User: How does this 69-residue minibinder sit on its target, the tRNA(fMet)-specific endonuclease VapC from Burkholderiales?

Target: MTELVPGIVLDTNIVLDLLVFKDPLTLPLCEALETGQLRWLSTDAMREELDRVLAYPQIAKRLAFYGLDPQDVLAARDAWVLTVDPAPKAPVTCKDPDDQRFIDLAVAHRCLVLSKDHAVLSMAKRLLALGASARAAI

Starting design: GKAGILFMLFQRIVRDYGLFKEDPDGGFSFDDDDDEIYRLAREAYKYRRTDPEKFERALDELQDKLEAR

Structure prediction before any mutation:
Amino acid sequence: MTELVPGIVLDTNIVLDLLVFKDPLTLPLCEALETGQLRWLSTDAMREELDRVLAYPQIAKRLAFYGLDPQDVLAARDAWVLTVDPAPKAPVTCKDPDDQRFIDLAVAHRCLVLSKDHAVLSMAKRLLALGASARAAI
Amino acid sequence: GKAGILFMLFQRIVRDYGLFKEDPDGGFSFDDDDDEIYRLAREAYKYRRTDPEKFERALDELQDKLEAR
């Protein structure tokens, strides 16, 4: 079936910027997701990672400071995400192994991955050669 | 990773409270002030990649001093 809406993959830091910190740099992303201009692709493992991250004591302190419940953050994610199967390993390897799964998914779906991690951003040319891309913002 | 996530939180706190000077080449610098807040910020930055336990402890204390009521 023809896909009319491009996909996007978000690393966990970008998800926190979007849903917890409300970083102004994510405002265009928020609009694109709300209006259906982008499809946020994710996996169950990425959801499990977010769940663990929200429980880190330092993150939990910041959630409490904002008056946010971690379950509301997960629910907001779930309302936007299209859950897909995990992707096979891409033919490029990220220096940060924790980010490899986001690279793999973006390559498999030939789409943009958002990340602020230098390990991911330094791969931008290699990702373009594979039909994907990496940027810090849209 | 956990270290990357917590460093991004640290950077946000530092920016929110104006605890650093951003160098023109994209680096950060902190005042040598003996103020406890600035000492904790310098300690967290120093150990951000080399000692996760010291980094996390400094970040915890920084949060407690800045954001606890």

Reply: Every structure and outcome here is a computational prediction, with no assay behind it. The binder's first helix lays Ile5, Leu6 and Leu9 across a largely hydrophobic patch that includes target Phe21, Val53, Tyr56 and Ile59, while binder Arg12 pairs with target Asp17 and Asp23. Its third helix runs along target Gln58, Lys61, Arg62 and Phe65. Each design is compared with the parent sequence, meaning the best one so far.

User: What do G4R and D60S do?

Reply: Binder Gly4 only grazes target Asn13, and Asp60 bonds to target Gln58 and Lys61. The design ranks higher, so both changes enter the parent sequence. Arg4 forms salt bridges with target Asp11, Asp96, Asp99 and Asp117, while Ser60 hydrogen-bonds to its predecessor's partners. Placing a positive charge in that acidic cluster probably helps, though the two changes aren't separated.

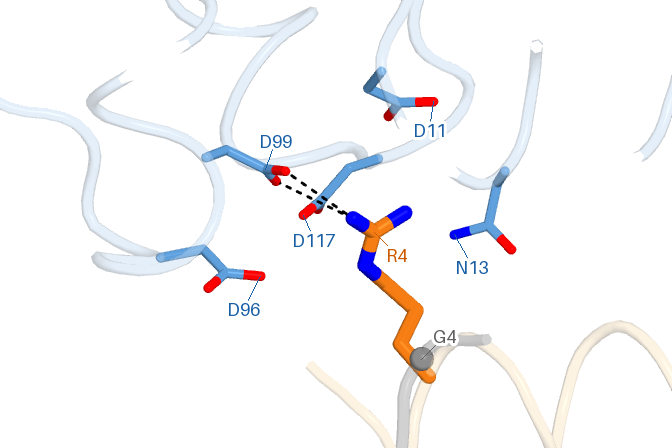
G4R near target Asp96, Asp99 and Asp117, with the old side chain gray, the new one orange and target residues blue. Only one of the repeated predictions is pictured each time, with dashes for its possible hydrogen bonds; a bond that most other predictions lack is treated as absent in the text.

User: What about K2V, R4D and I5Q?

Reply: Binder Lys2 rests on target Tyr56, Arg4 reaches the acidic cluster, and Ile5 meets target Val53, Tyr56 and Ile59. Together the changes are predicted to impair binding and are dropped. Val2 retains its contact, but Asp4 faces target Asp96 and Asp117, likely repelling them. Gln5 hydrogen-bonds to target Asn13 while bringing a polar group into greasy surroundings.

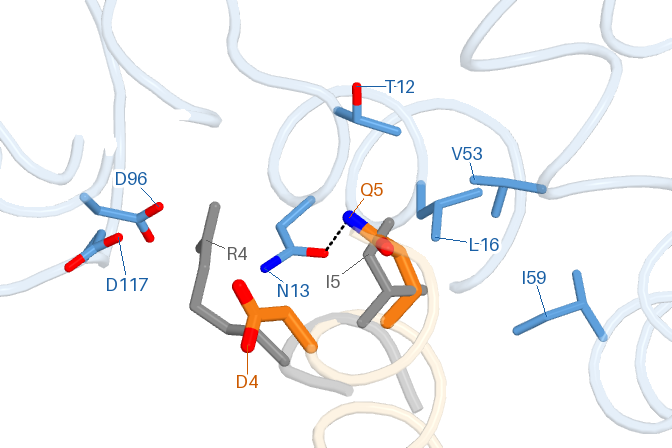
I5Q and R4D, with target Asn13, Val53, Asp96 and Asp117.

User: And R4Y, R12L and S60W?

Reply: Both binder arginines pair with target aspartates, and Ser60 bonds to target Gln58 and Lys61. This design is inferior by the score, so the parent sequence stays. Tyr4 lies against target Asn13, Lys116 and Asp117, Leu12 against target Phe21, and Trp60 against target Pro57, Gln58 and Lys61. These contacts apparently cannot replace the lost salt bridges.

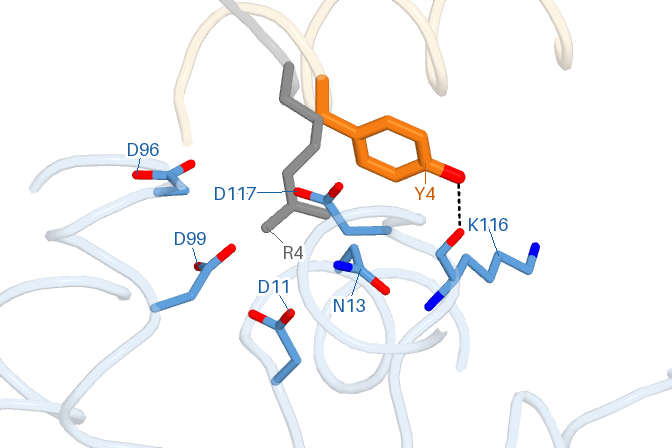
R4Y beside target Asn13, Lys116 and Asp117.

User: How do I5V, M8A and D64L fare?

Reply: Binder Ile5 sits on the hydrophobic patch, Met8 touches target Asn13 and Lys116, and Asp64 pairs with target Lys61. The design ranks lower and is set aside. Val5 keeps the same partners, whereas Ala8 and Leu64 hardly reach the target, so lost contact at either of those positions is the likelier cost.

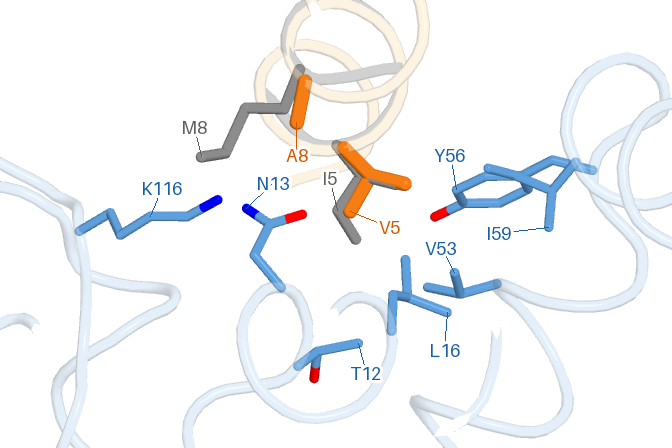
I5V and M8A, with target Asn13, Val53, Tyr56 and Lys116.

User: What happens with M8V, L9A and R12I?

Reply: Binder Met8 meets target Asn13 and Lys116, Leu9 nestles among target Phe21, Gln58, Ile59 and Arg62, and Arg12 bridges to target Asp17 and Asp23. The combination is predicted to diminish binding sharply and is discarded. No reliable bound arrangement emerges, so the new contacts are unknown. Shortening three side chains along one helix face plausibly removes too much of the interface.

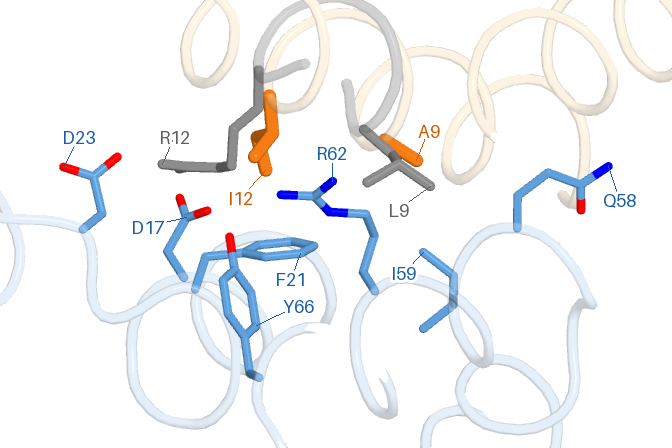
R12I and L9A, with target Asp17, Phe21, Asp23 and Ile59.

User: What of R12M and D64K?

Reply: Binder Arg12 pairs with target Asp17 and Asp23, and Asp64 with target Lys61. The result ranks far lower, leaving the parent sequence in place. Met12 touches target Phe21 and Arg62 but has no charge to offer the aspartates, and Lys64 scarcely meets target Lys61. Binder Arg4 also loses some salt bridges. Broken charge pairing on both helices is the likely explanation.

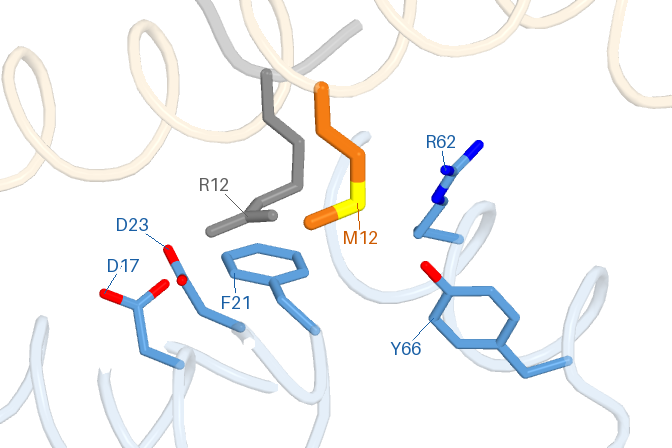
R12M near target Asp17, Phe21, Asp23 and Arg62.

User: Suppose the changes are K2R, R4K and I5V?

Reply: Binder Lys2 touches target Tyr56, Arg4 the acidic cluster, and Ile5 the hydrophobic patch. The design ranks about level and isn't adopted. Arg2 and Val5 keep those contacts, and Lys4 still pairs with target Asp96, Asp99 and Asp117. This suggests that positive charge matters more at position 4 than which residue supplies it.

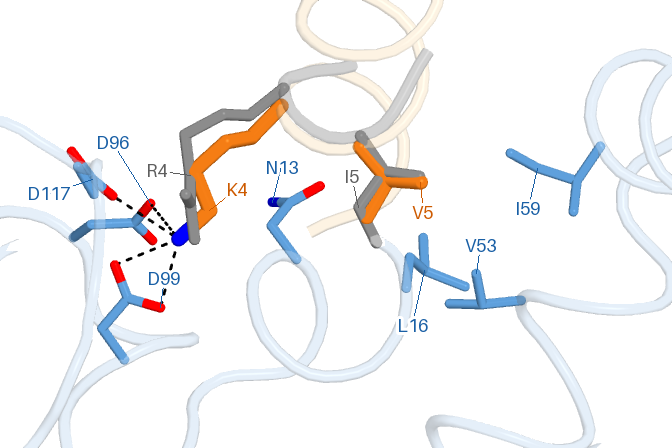
R4K and I5V, with target Val53, Asp96, Asp99 and Asp117.

User: How about L9Y, Y38A and E67F?

Reply: Binder Leu9 contacts target Phe21, Gln58, Ile59 and Arg62, and Tyr38 has no lasting target contact. Binder Glu67 lies against target Phe65 and pairs with target Arg62. The changes are predicted to boost binding, and all three join the parent sequence. Tyr9 keeps leucine's neighbours, while Phe67 rests against target Lys61, Arg62 and Phe65. Aromatic rings may suit the target's phenylalanines and the carbon stems of its basic residues, but no single change can be credited.

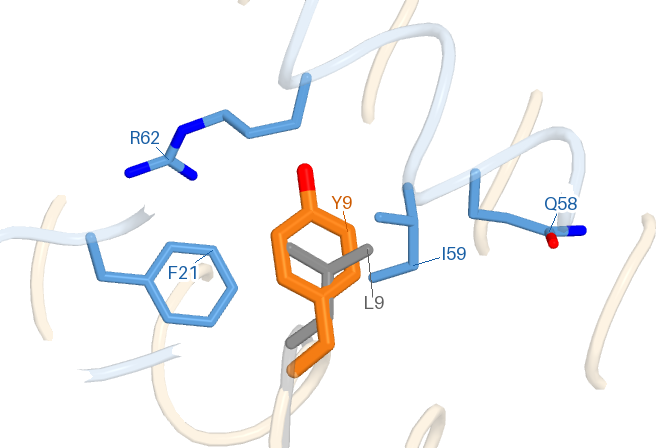
L9Y among target Phe21, Gln58, Ile59 and Arg62.

User: What do I13L and L59F give?

Reply: Binder Ile13 just brushes target Arg62, and Leu59 leans on target Gln58. By the score, the design is inferior, and it isn't kept. Both replacements retain those contacts. Elsewhere, binder Ile5 loses target Thr12 and Tyr56, while Arg4 and Tyr9 gain hydrogen bonds to target Asn13. These mixed shifts don't clearly explain the result.

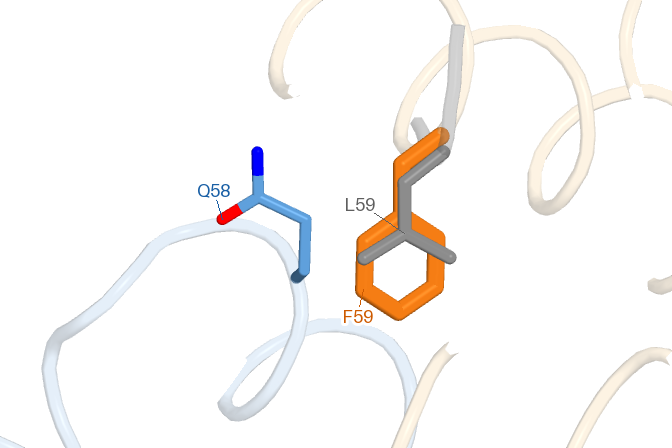
L59F beside target Gln58.

User: And G1S, K2R and M8D?

Reply: Binder Gly1 has a backbone hydrogen bond to target Asp98, Lys2 touches target Tyr56, and Met8 meets target Asn13 and Lys116. Predicted binding is essentially unchanged, so the parent sequence stands. Ser1 and Arg2 preserve their contacts. Asp8 forms a salt bridge with target Lys116 but sits near target Asp17, so attraction and repulsion may cancel.

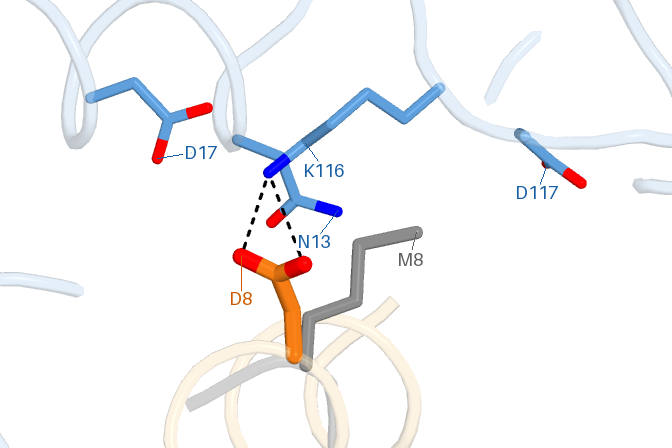
M8D near target Asn13, Asp17 and Lys116.

User: Where do L6Q, M8Y and R12K land?

Reply: Binder Leu6 lies against target Tyr56, Gln58 and Ile59, Met8 against target Asn13 and Lys116, and Arg12 pairs with target Asp17 and Asp23. The design ranks much lower and is dropped. Gln6 trades its packing for a hydrogen bond to target Gln58, and Lys12 keeps target Asp23 but misses Asp17. Those losses seem to outweigh Tyr8's new hydrogen bonds to target Asp17 and Lys116.

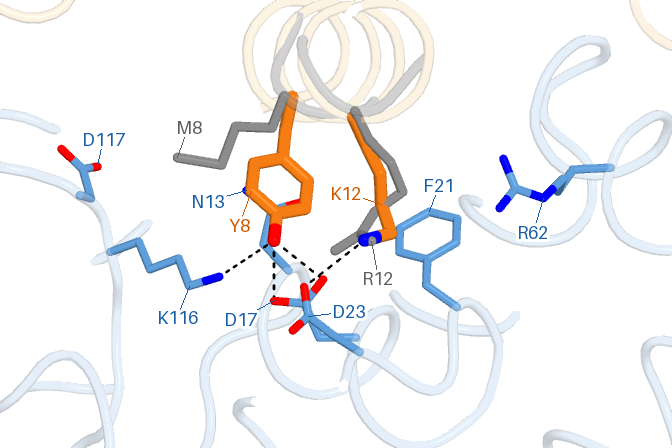
M8Y and R12K, with target Asp17, Phe21, Asp23 and Lys116.

User: What about L19V and I37V?

Reply: Neither binder Leu19, in a loop, nor Ile37, in the second helix, consistently touches the target. The pair is predicted to diminish binding and isn't retained. The valines make no regular contact either, so the interface offers no explanation. An effect on the binder's own fold is possible.

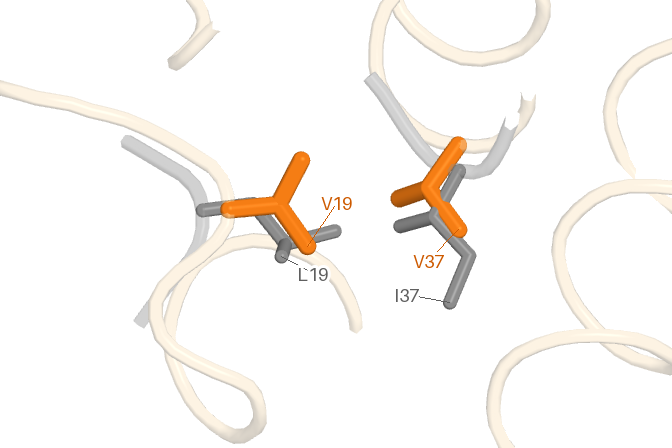
L19V and I37V, with no target residue near enough to draw.

User: How do K65A and F67E compare?

Reply: Binder Lys65 has no persistent target partner, while Phe67 covers target Lys61, Arg62 and Phe65. This design is far inferior by the score, and neither change is kept. Ala65 stays out of the interface, and Glu67 reaches only target Phe65. Losing the ring's packing is the likeliest cause, although an indirect effect of K65A can't be excluded.

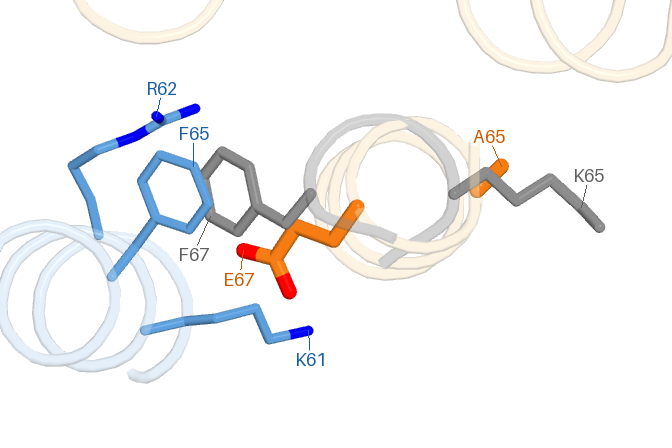
F67E and K65A, with target Lys61, Arg62 and Phe65.

User: What follows from R4D, Y9L and Q63E?

Reply: Binder Arg4 pairs with the acidic cluster, Tyr9 sits by target Phe21 and Ile59, and Gln63 hydrogen-bonds to the backbone of target Gln58. These changes are predicted to impair binding severely and are discarded. Leu9 keeps the same neighbours, Glu63 loses the hydrogen bond, and Asp4 again faces target Asp96 and Asp117. The charge reversal probably contributes, though the other changes may too.

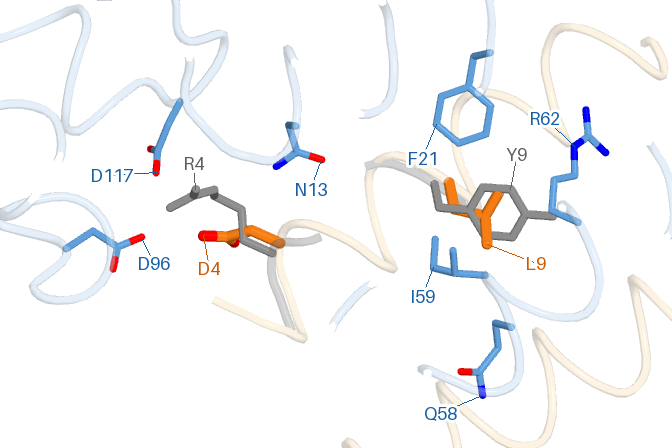
Y9L and R4D, with target Phe21, Ile59, Asp96 and Asp117.

User: And I5L, Y9M and R12Y?

Reply: Binder Ile5 now touches target Thr12, Val53 and Tyr56, Tyr9 adjoins target Phe21, and Arg12 bridges to target Asp17 and Asp23. The design ranks far lower, so the parent sequence remains. Leu5 shifts toward target Asn13 and Leu16, and Met9 keeps tyrosine's partners. Tyr12 hydrogen-bonds to the same aspartates, but a neutral hydroxyl is probably a poor substitute for arginine's charge.

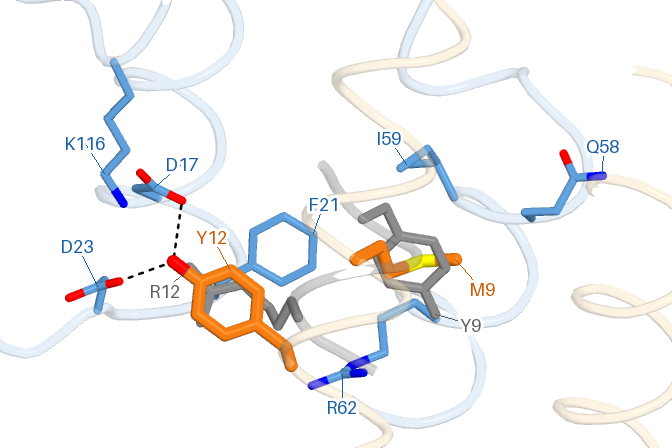
R12Y and Y9M, with target Asp17, Phe21, Asp23 and Arg62.

User: What do G1H, I5L and F67V do?

Reply: Binder Gly1 bonds to target Asp98, Ile5 sits on the hydrophobic patch, and Phe67 spans target Lys61, Arg62 and Phe65. By the score, this design is much inferior, and it is set aside. His1 exchanges the backbone bond for a hydrogen bond to target Glu49, and Leu5 adds target Leu16. Val67 touches only target Phe65, again suggesting that the larger ring matters, though that change isn't isolated.

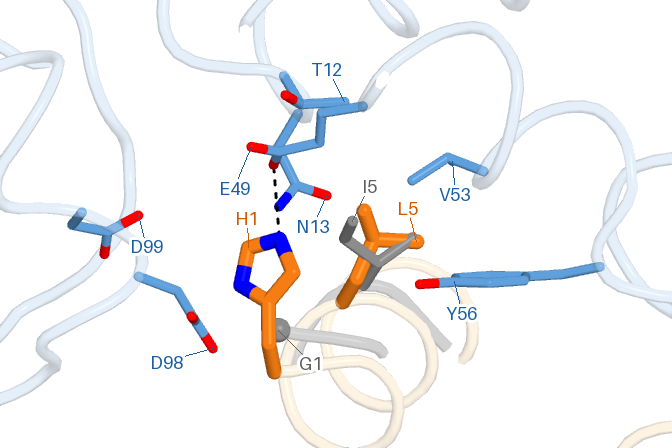
I5L and G1H, with target Glu49, Val53, Tyr56 and Asp98.

User: Which design is best overall?

Reply: The one carrying G4R, L9Y, Y38A, D60S and E67F. It ranks far higher than the start, and its interface is predicted with confidence.

Final design: GKARILFMYFQRIVRDYGLFKEDPDGGFSFDDDDDEIARLAREAYKYRRTDPEKFERALSELQDKLFAR

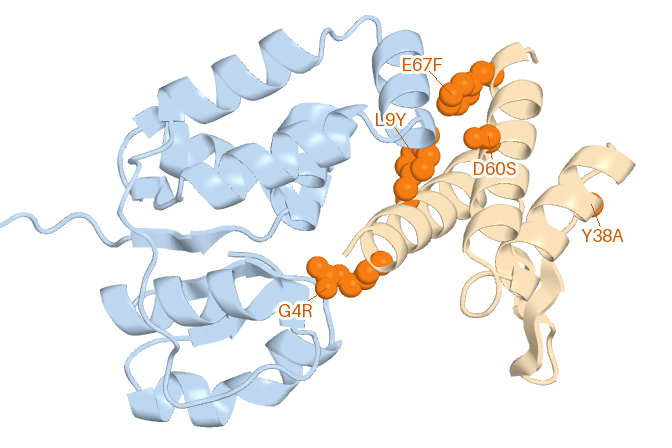
The whole final complex, with the target pale blue, the binder pale orange and side chains that differ from the start as orange spheres.

User: So what does this target want from a binder?

Reply: The predictions favor a first helix with hydrophobic residues flanked by positive charges. Binder position 4 suits arginine, or apparently lysine, facing target Asp96, Asp99 and Asp117. Position 12 favors arginine, which spans target Asp17 and Asp23; every design replacing it ranks lower. Between them, the binder does well with isoleucine or valine at 5, leucine at 6 and tyrosine at 9, covering target Phe21, Val53, Tyr56 and Ile59. Position 8 seems to accept methionine or aspartate beside target Lys116.

On the third helix, the predictions favor binder Phe67 against target Lys61, Arg62 and Phe65, Ser60 and Gln63 bonding to target Gln58, and Asp64 pairing with target Lys61.

They disfavor an acid at binder position 4, neutral residues at 12, glutamine at 5 or 6, loss of the acid at 64, and a small or acidic residue at 67. Because the changes come in groups, each of these preferences remains an inference.